# Mutating an antibody Fv against a Saprospira anti-sigma factor antagonist

The target is an anti-sigma factor antagonist from Saprospira.

Target sequence: MTFQLEQQDEICILELDDLWNPEENQSIIQEVERLIAQGQRLFLIDLGQMQFMNSSGLAFLISILTRARSAGGELALCRISPKIEQLLLMTRLRSTFEVADSREEALNILQALTKN

Starting Fv, numbered sequentially along each chain: VH: DVQLQESGPSLVKPSQTLSLTCSVTGDSVTSGGWSWIRKFPGNRLEYMGYVAFDGSTYYNPSLKSRISITRDTSKNQYYLDLNSVTTEDTATYYCANNAGDYWGQGTLVTVSA VL: DIVLTQSPATLSVTPGNSVSLSCRASQSVFVALHWYQQKSHESPRLLIKFANERLSGIPSRFSGSGSGTDFTLSINSVETEDFGMYFCQQVLSRPRTFGGGTKLEIK

Here is the predicted structure of the unmutated complex.
């Protein structure tokens, strides 16, 4: 798994692909923790390059979500494949995540939080 | 070093509003999420809700019609208002950060006629 | 709401012995489970976050394990300062919920 970090309007965007490697999860989680310590609160994970996800991938998404929410922020997902959406439904996680069809929609959801 | 301190009345009459203040030092209320938790007699803990870094709120659905969590960024405080209390709301009330690693001392609030 | 069931309700132990405290969730919370200690007249103290991540300053005799629905807090060689209440908390679903607690007391 590779990832790219970028910032847009106080939102940290993580773009992941389907070369997932669970050994990299801890380094990404540590980077998220470092960003939170520096004031980051809003996260977007773009899954548009990922067709499949296993239980380790779900645990990773949950690790980011719970850390963002513990800091008082939020995580949104965007561009999930039909197979990933089915996985979220089967595991009772679909309503746990804010999910958008596009990156623009996800940014709008998260930006609404910064305007309150 | 982050510190939280609850303040407010220790006795409230039924049907009144319970109002508590949490004073935060060592961090800004705008830099994190801040929660209210209560512990009933008999050691049952209930997560009441939180205010996010941007002032948006989440409330436990069991309390949604009665609870309000607000903040004052200039005083670095956040508040709990619980409306229409009954004796069932007698508990020790804690403020805490959302990560759970900083808690106030707790304040016992008794609801009694 | 996700219900967390802690067992046993009370655990009596002689200092120096090891114990395990159980927390069972009504549905999977993956690793989104925290453990707190609360001694008499004190606030809860976070010991373990995310099932197995011990906080800085927590003695190494405390460890957490499990995922999904079954979680364990282990205390190796219990010391006298360890007596008190222990609570698990799930942080996956809103509202966050706590277990009913396990009282650890001297035998």
């Amino acid at each position: 798994m590779t990832f790219q970090l970028e910032q847009q309007d106080e939102i940290c965007i993580l773009e992941l692909d389907d070369l997932w490697n669970p050994e990299e999860n801890q380094s990404i989680i540590q980077e998220v923790e470092r960003l939170i310590a520096q004031g980051q609160r809003l996260f977007l994970i773009d899954l548009g390059q990922m067709q499949f996800m296993n239980s380790s991938g779900l645990a990773f998404l949950i690790s980011i979500l719970t850390r963002a929410r513990s800091a008082g922020g939020e995580l949104a997902l965007c561009r999930i494949s039909p197979k990933i959406e089915q996985l979220l439904l089967m595991t009772r996680l679909r309503s746990t995540f804010e999910v958008a069809d596009s990156r623009e929609e996800a940014l709008n959801i998260l930006q609404a939080l910064t305007k309150n | 070093d982050v510190q939280l301190q609850e303040s407010g009345p220790s006795l409230v009459k039924p049907s009144q509003t319970l109002s508590l203040t949490c004073s935060v030092t060592g961090d800004s209320v705008t830099s994190g999420g801040w929660s209210w938790i209560r512990k009933f007699p008999g050691n049952r803990l209930e997560y009441m809700g939180y205010v996010a870094f941007d002032g948006s709120t989440y409330y436990n659905p069991s309390l949604k019609s009665r609870i309000s969590i607000t903040r004052d960024t200039s005083k670095n405080q956040y508040y709990l208002d619980l409306n229409s209390v009954t004796t069932e709301d007698t508990a020790t009330y804690y403020c805490a950060n959302n990560a759970g690693d900083y808690w106030g001392q707790g304040t016992l609030v008794t609801v009694s006629a | 709401d996700i219900v967390l069931t802690q067992s046993p309700a009370t655990l009596s132990v002689t200092p120096g012995n090891s114990v395990s405290l159980s927390c069972r969730a009504s549905q999977s919370v993956f690793v989104a489970l925290h453990w707190y200690q609360q001694k008499s007249h004190e606030s809860p103290r976070l010991l373990i976050k995310f099932a197995n991540e011990r906080l800085s300053g927590i003695p190494s005799r405390f460890s957490g394990s499990g995922s999904g629905t079954d979680f364990t807090l282990s205390i190796n060689s219990v010391e006298t300062e360890d007596f008190g209440m222990y609570f698990c908390q799930q942080v996956l679903s809103r509202p966050r919920t706590f277990g009913g607690g396990t009282k650890l007391e001297i035998k």

Every structure and effect described here rests on a computed prediction of the interface, not on measurement.

## Around target Arg41 and residues 69 to 74

The first trial is VH Ser56Gly + VL Arg94Tyr. VH Ser56, in CDR-H2, only grazes target Leu113 and Asn116. VL Arg94, in CDR-L3, forms a salt bridge with target Glu74 and lies against target Arg69 despite their like charges. The variant is predicted to behave as a compromised binder, so the starting Fv remains the current lead. Tyr94 keeps the Arg69 packing but loses the salt bridge, and Gly56 grazes only Asn116. The lost charge pair is a plausible cause, though neither mutation is tested alone.

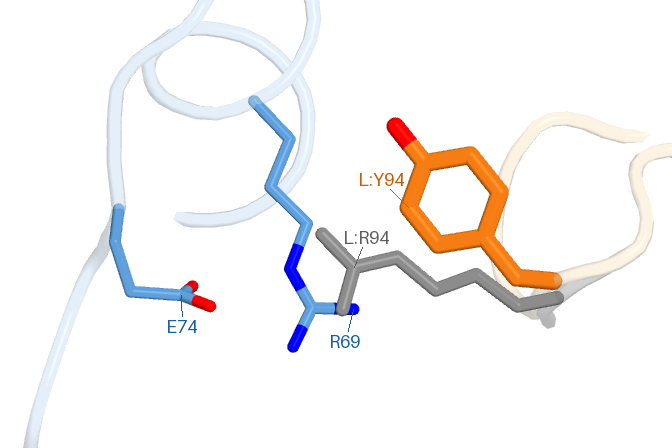
VL Arg94Tyr beside target Arg69 and Glu74, with the old side chain gray, the new one orange and target residues blue. Dashes in these pictures mark polar contacts in a single prediction; the text goes by what most predictions agree on, which may be fewer bonds.

Next is VH Ser31Ala in CDR-H1, where the serine's backbone hydrogen-bonds to target Arg41. With this mutation, predicted binding should persist about unchanged, and it is not kept. Alanine makes the same bond, which needs no hydroxyl. Elsewhere, VL Val91 slips off target Thr66 at no evident cost.

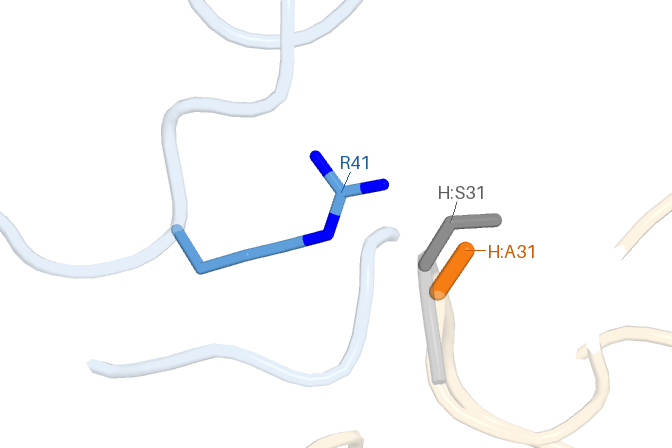
VH Ser31Ala beside target Arg41.

VH Ala99Val alters a CDR-H3 residue that shares a backbone-to-backbone hydrogen bond with target Ser70. It is predicted to render the Fv far less potent at binding, so alanine stays. The complex cannot be modelled reliably, leaving no new contacts to read. Possibly a branched side chain does not fit where the two backbones come so close.

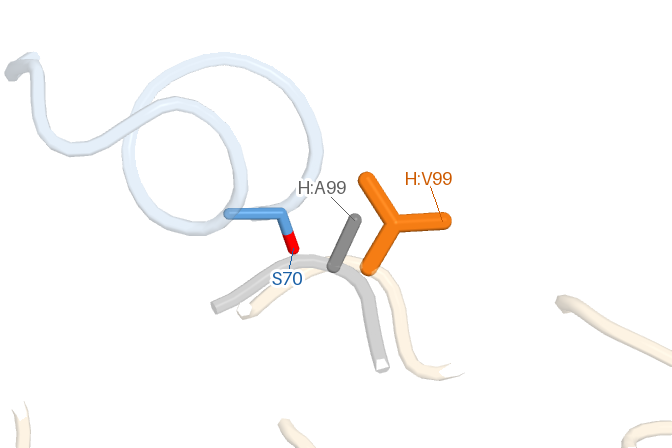
VH Ala99Val beside target Ser70.

In VH Gly33Arg + VH Ser56Thr, the CDR-H1 glycine starts out hydrogen-bonded to the backbone of target Ala71, while the serine skims target Leu113 and Asn116. After these mutations, the Fv is expected to bind far more loosely, and both are dropped. Again there is no trustworthy placement on the target. I suspect arginine is too bulky for the glycine's spot, but the threonine may also contribute.

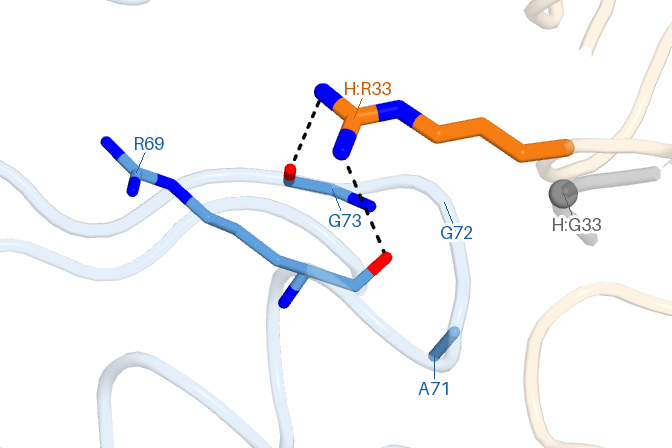
VH Gly33Arg with target Arg69, Ala71, Gly72 and Gly73.

VH Asn98Ile + VL Ser93Met changes both CDR3 loops. The asparagine hydrogen-bonds to the backbone of target Arg69 and rests on target Ser70, and the serine just reaches target Thr96. The variant's predicted grip tightens greatly, making it the current lead.

Ile98 gives up the hydrogen bond but stays against Ser70, while Met93 settles onto Thr96. The bond from VH Gly33 to target Ala71 disappears, as does the packing of VL Val91 on target Thr66. Burying more nonpolar surface may outweigh these losses, though neither mutation can be credited separately.

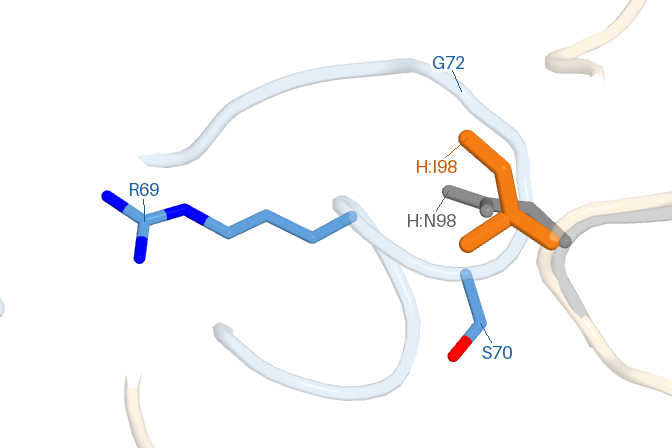
VH Asn98Ile with target Arg69, Ser70 and Gly72.

## Facing target Thr66 and Leu113

VL Ala32Ile enlarges a CDR-L1 residue in light contact with target Thr66. In the prediction, this variant behaves as a severely compromised binder and is discarded. Isoleucine does pack against target Ile62 and Thr66. However, VL Phe50 loses Thr66, VL Arg94 stops packing against target Arg69, and VL Met93 moves from target Thr96 to Leu93. The extra bulk seems to gain its own contacts by disturbing the fit of its neighbors.

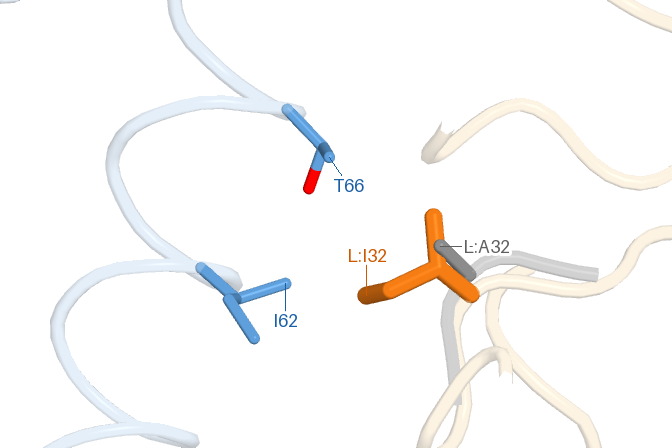
VL Ala32Ile with target Ile62 and Thr66.

VH Asp54Ser replaces a CDR-H2 aspartate lying against target Leu113. When it is applied, predicted binding should strengthen, and this variant becomes the current lead. Serine keeps the Leu113 contact, while VL Met93 comes off target Thr96. No added contact explains the gain, but a small neutral residue is probably cheaper than a carboxylate to shield from water beside a leucine.

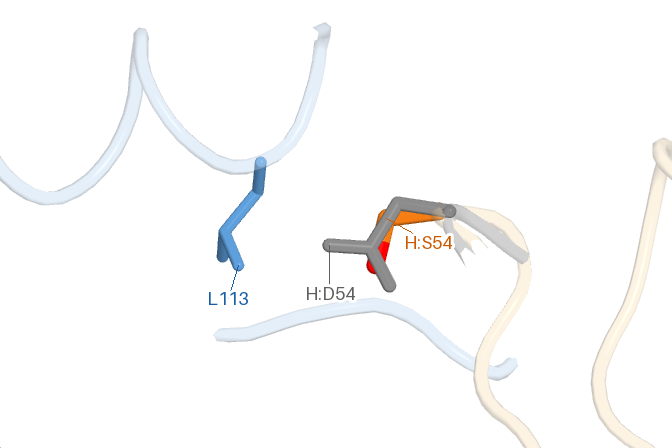
VH Asp54Ser beside target Leu113.

## The VH loops around target Gly72

VH Gly32Asn adds a side chain in CDR-H1, where glycine brushes target Arg41, Ala71 and Gly72. It leaves the Fv neither clearly more nor less potent in predicted binding, and is not adopted. Asparagine also reaches target Ser70, but all its contacts remain marginal, which may be why little changes.

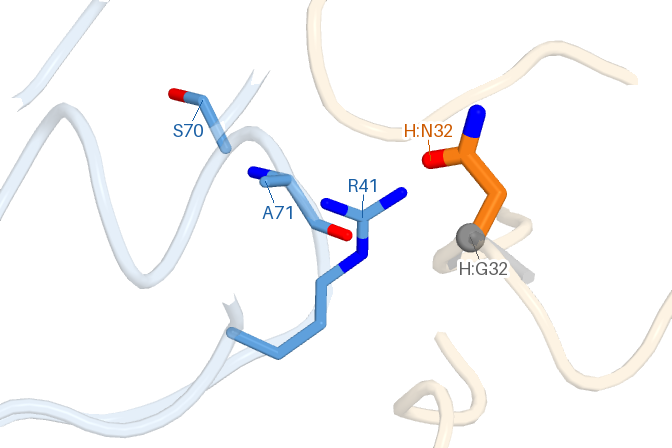
VH Gly32Asn with target Arg41, Ser70 and Ala71.

VH Gly32Gln puts a longer amide in place of the same lightly engaged glycine. Afterward the Fv is expected to bind much as before, so glycine stays. Glutamine skims the same target residues as glycine. The position apparently has room for an amide but offers it no useful partner.

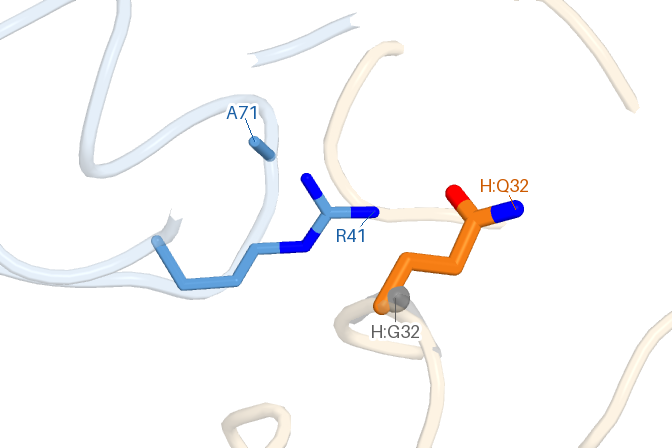
VH Gly32Gln with target Arg41 and Ala71.

VH Phe53Val shrinks a CDR-H2 residue that sits against target Arg41, Leu42, Gly72 and Gly73 and bonds backbone to backbone with Gly72. The modelled grip neither tightens nor loosens appreciably, and phenylalanine is retained. Valine loses Leu42 and Gly73 but preserves the hydrogen bond and the packing against Arg41 and Gly72. That smaller nonpolar footprint appears to be enough.

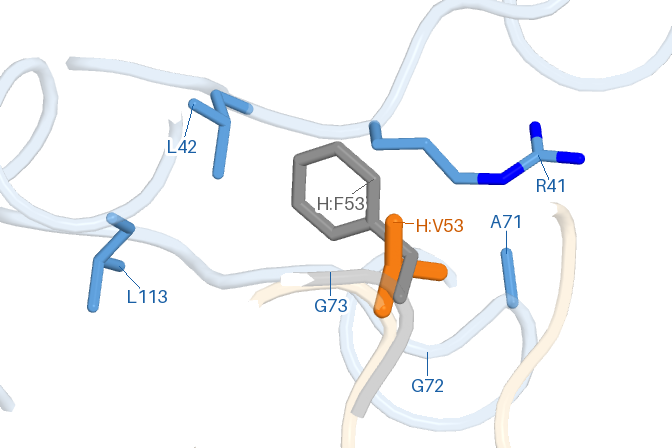
VH Phe53Val with target Arg41, Leu42, Ala71, Gly72, Gly73 and Leu113.

VH Phe53Gly removes the side chain from that same patch altogether. The variant is computed to be a much poorer binder, and the current lead stands. The backbone bond to target Gly72 survives, but all the packing here is gone. Read alongside valine, this suggests that the ring is optional but some side-chain packing is needed. Glycine may also make the loop floppier.

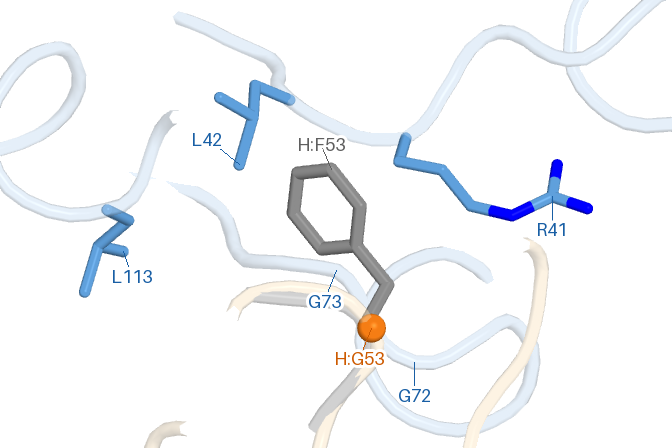
VH Phe53Gly with target Arg41, Leu42, Gly72, Gly73 and Leu113.

## CDR-L1 and the patch at target Arg41

VL Val31Ala trims a CDR-L1 residue that has no consistent contact with the target. With it applied, the predicted hold on the target should strengthen, and the variant takes over as the current lead. Alanine makes no lasting contact either, so the contacts do not explain the result. An indirect effect on the loop carrying VL Phe30 is one possibility.

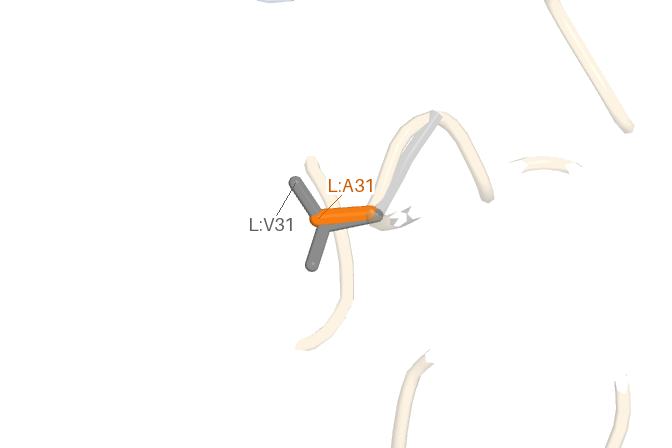
VL Val31Ala, with no target residue near enough to be drawn.

VH Ser31Thr returns to the serine whose backbone bonds to target Arg41. It leaves predicted binding potency about where it was, and is not carried forward. Threonine keeps the bond, as alanine does, which fits a position that works mainly through its backbone.

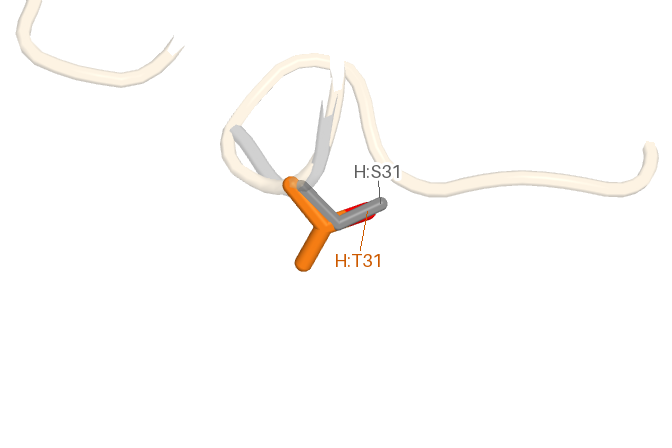
VH Ser31Thr, with no target residue within drawing range.

VH Phe53Lys puts a positive charge in place of the ring that meets target Arg41, Leu42, Gly72 and Gly73. After this mutation, the Fv is expected to bind more loosely, so phenylalanine stays. Lysine keeps the backbone bond to Gly72 but packs only against Arg41, while VL Ala32 gains packing on target Thr66. A flexible, charged chain probably covers this patch less well than phenylalanine or valine, and Arg41 may repel it.

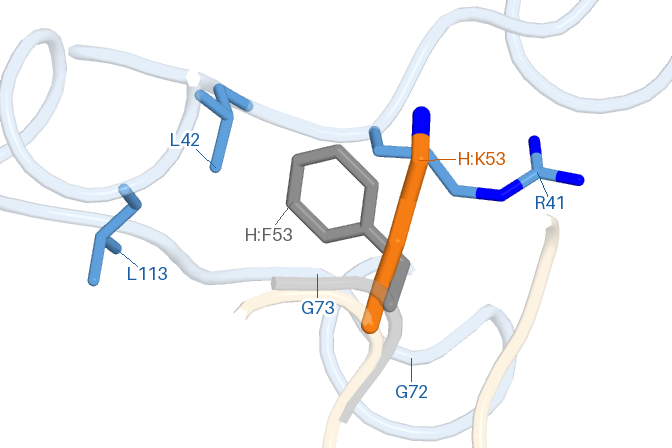
VH Phe53Lys with target Arg41, Leu42, Gly72, Gly73 and Leu113.

VL Phe30Tyr adds a hydroxyl to the CDR-L1 ring nestled against target Leu58, Ala59, Ile62 and Leu93. The predicted grip is about as firm as before, and the current lead is unchanged. Tyrosine loses Leu58 but holds the rest, so the shared aromatic ring likely does most of the work on this hydrophobic surface.

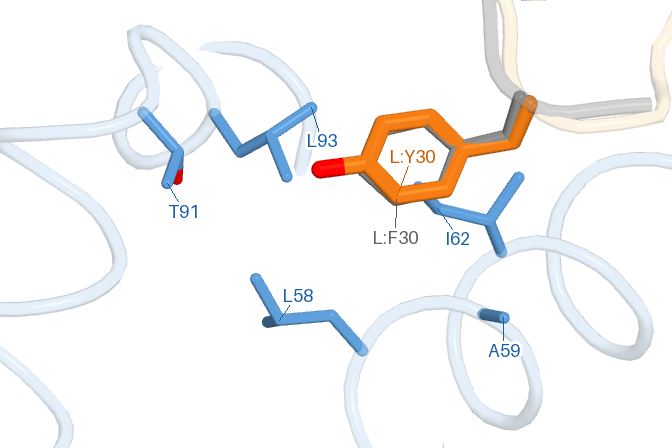
VL Phe30Tyr with target Leu58, Ala59, Ile62, Thr91 and Leu93.

## The interface as a whole

The best design overall is VH Asp54Ser + VH Asn98Ile + VL Val31Ala + VL Ser93Met, which is predicted to bind far better than the starting Fv.

Final sequences: VH: DVQLQESGPSLVKPSQTLSLTCSVTGDSVTSGGWSWIRKFPGNRLEYMGYVAFSGSTYYNPSLKSRISITRDTSKNQYYLDLNSVTTEDTATYYCANIAGDYWGQGTLVTVSA VL: DIVLTQSPATLSVTPGNSVSLSCRASQSVFAALHWYQQKSHESPRLLIKFANERLSGIPSRFSGSGSGTDFTLSINSVETEDFGMYFCQQVLMRPRTFGGGTKLEIK

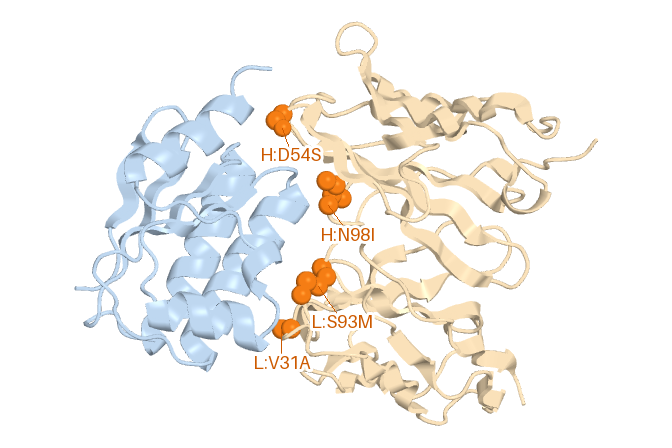
The whole final complex, with the target pale blue, the binder pale orange and the side chains that differ from the start as orange spheres.

On the VL side, the predictions favor an aromatic ring at position 30, which joins VL Leu92 over target Ile62 and Leu93. They also favor alanine over the larger residues seen at VL 31 and 32. VL Arg94 looks worth keeping for its salt bridge to target Glu74, although that evidence comes from a double mutation. Other modelled contacts go untested: VL Phe50 against target Thr66 and Arg67, VL Glu53 paired with Arg67, and VL Arg96 bonded to target Ser70.

On the VH side, they favor a nonpolar side chain at 53, either phenylalanine or valine, and neutral serine over aspartate at 54. Hydrophobic VH Ile98 and VL Met93 are favored as a pair, lying against target Ser70 and Thr96 respectively in the final model. VH 31 and 32 tolerate the substitutions tried without benefiting from them.

The predictions argue against glycine or lysine at VH 53, and against added bulk at VH 99, VL 32 and probably VH 33, where small residues seem to let the Fv sit close to the target.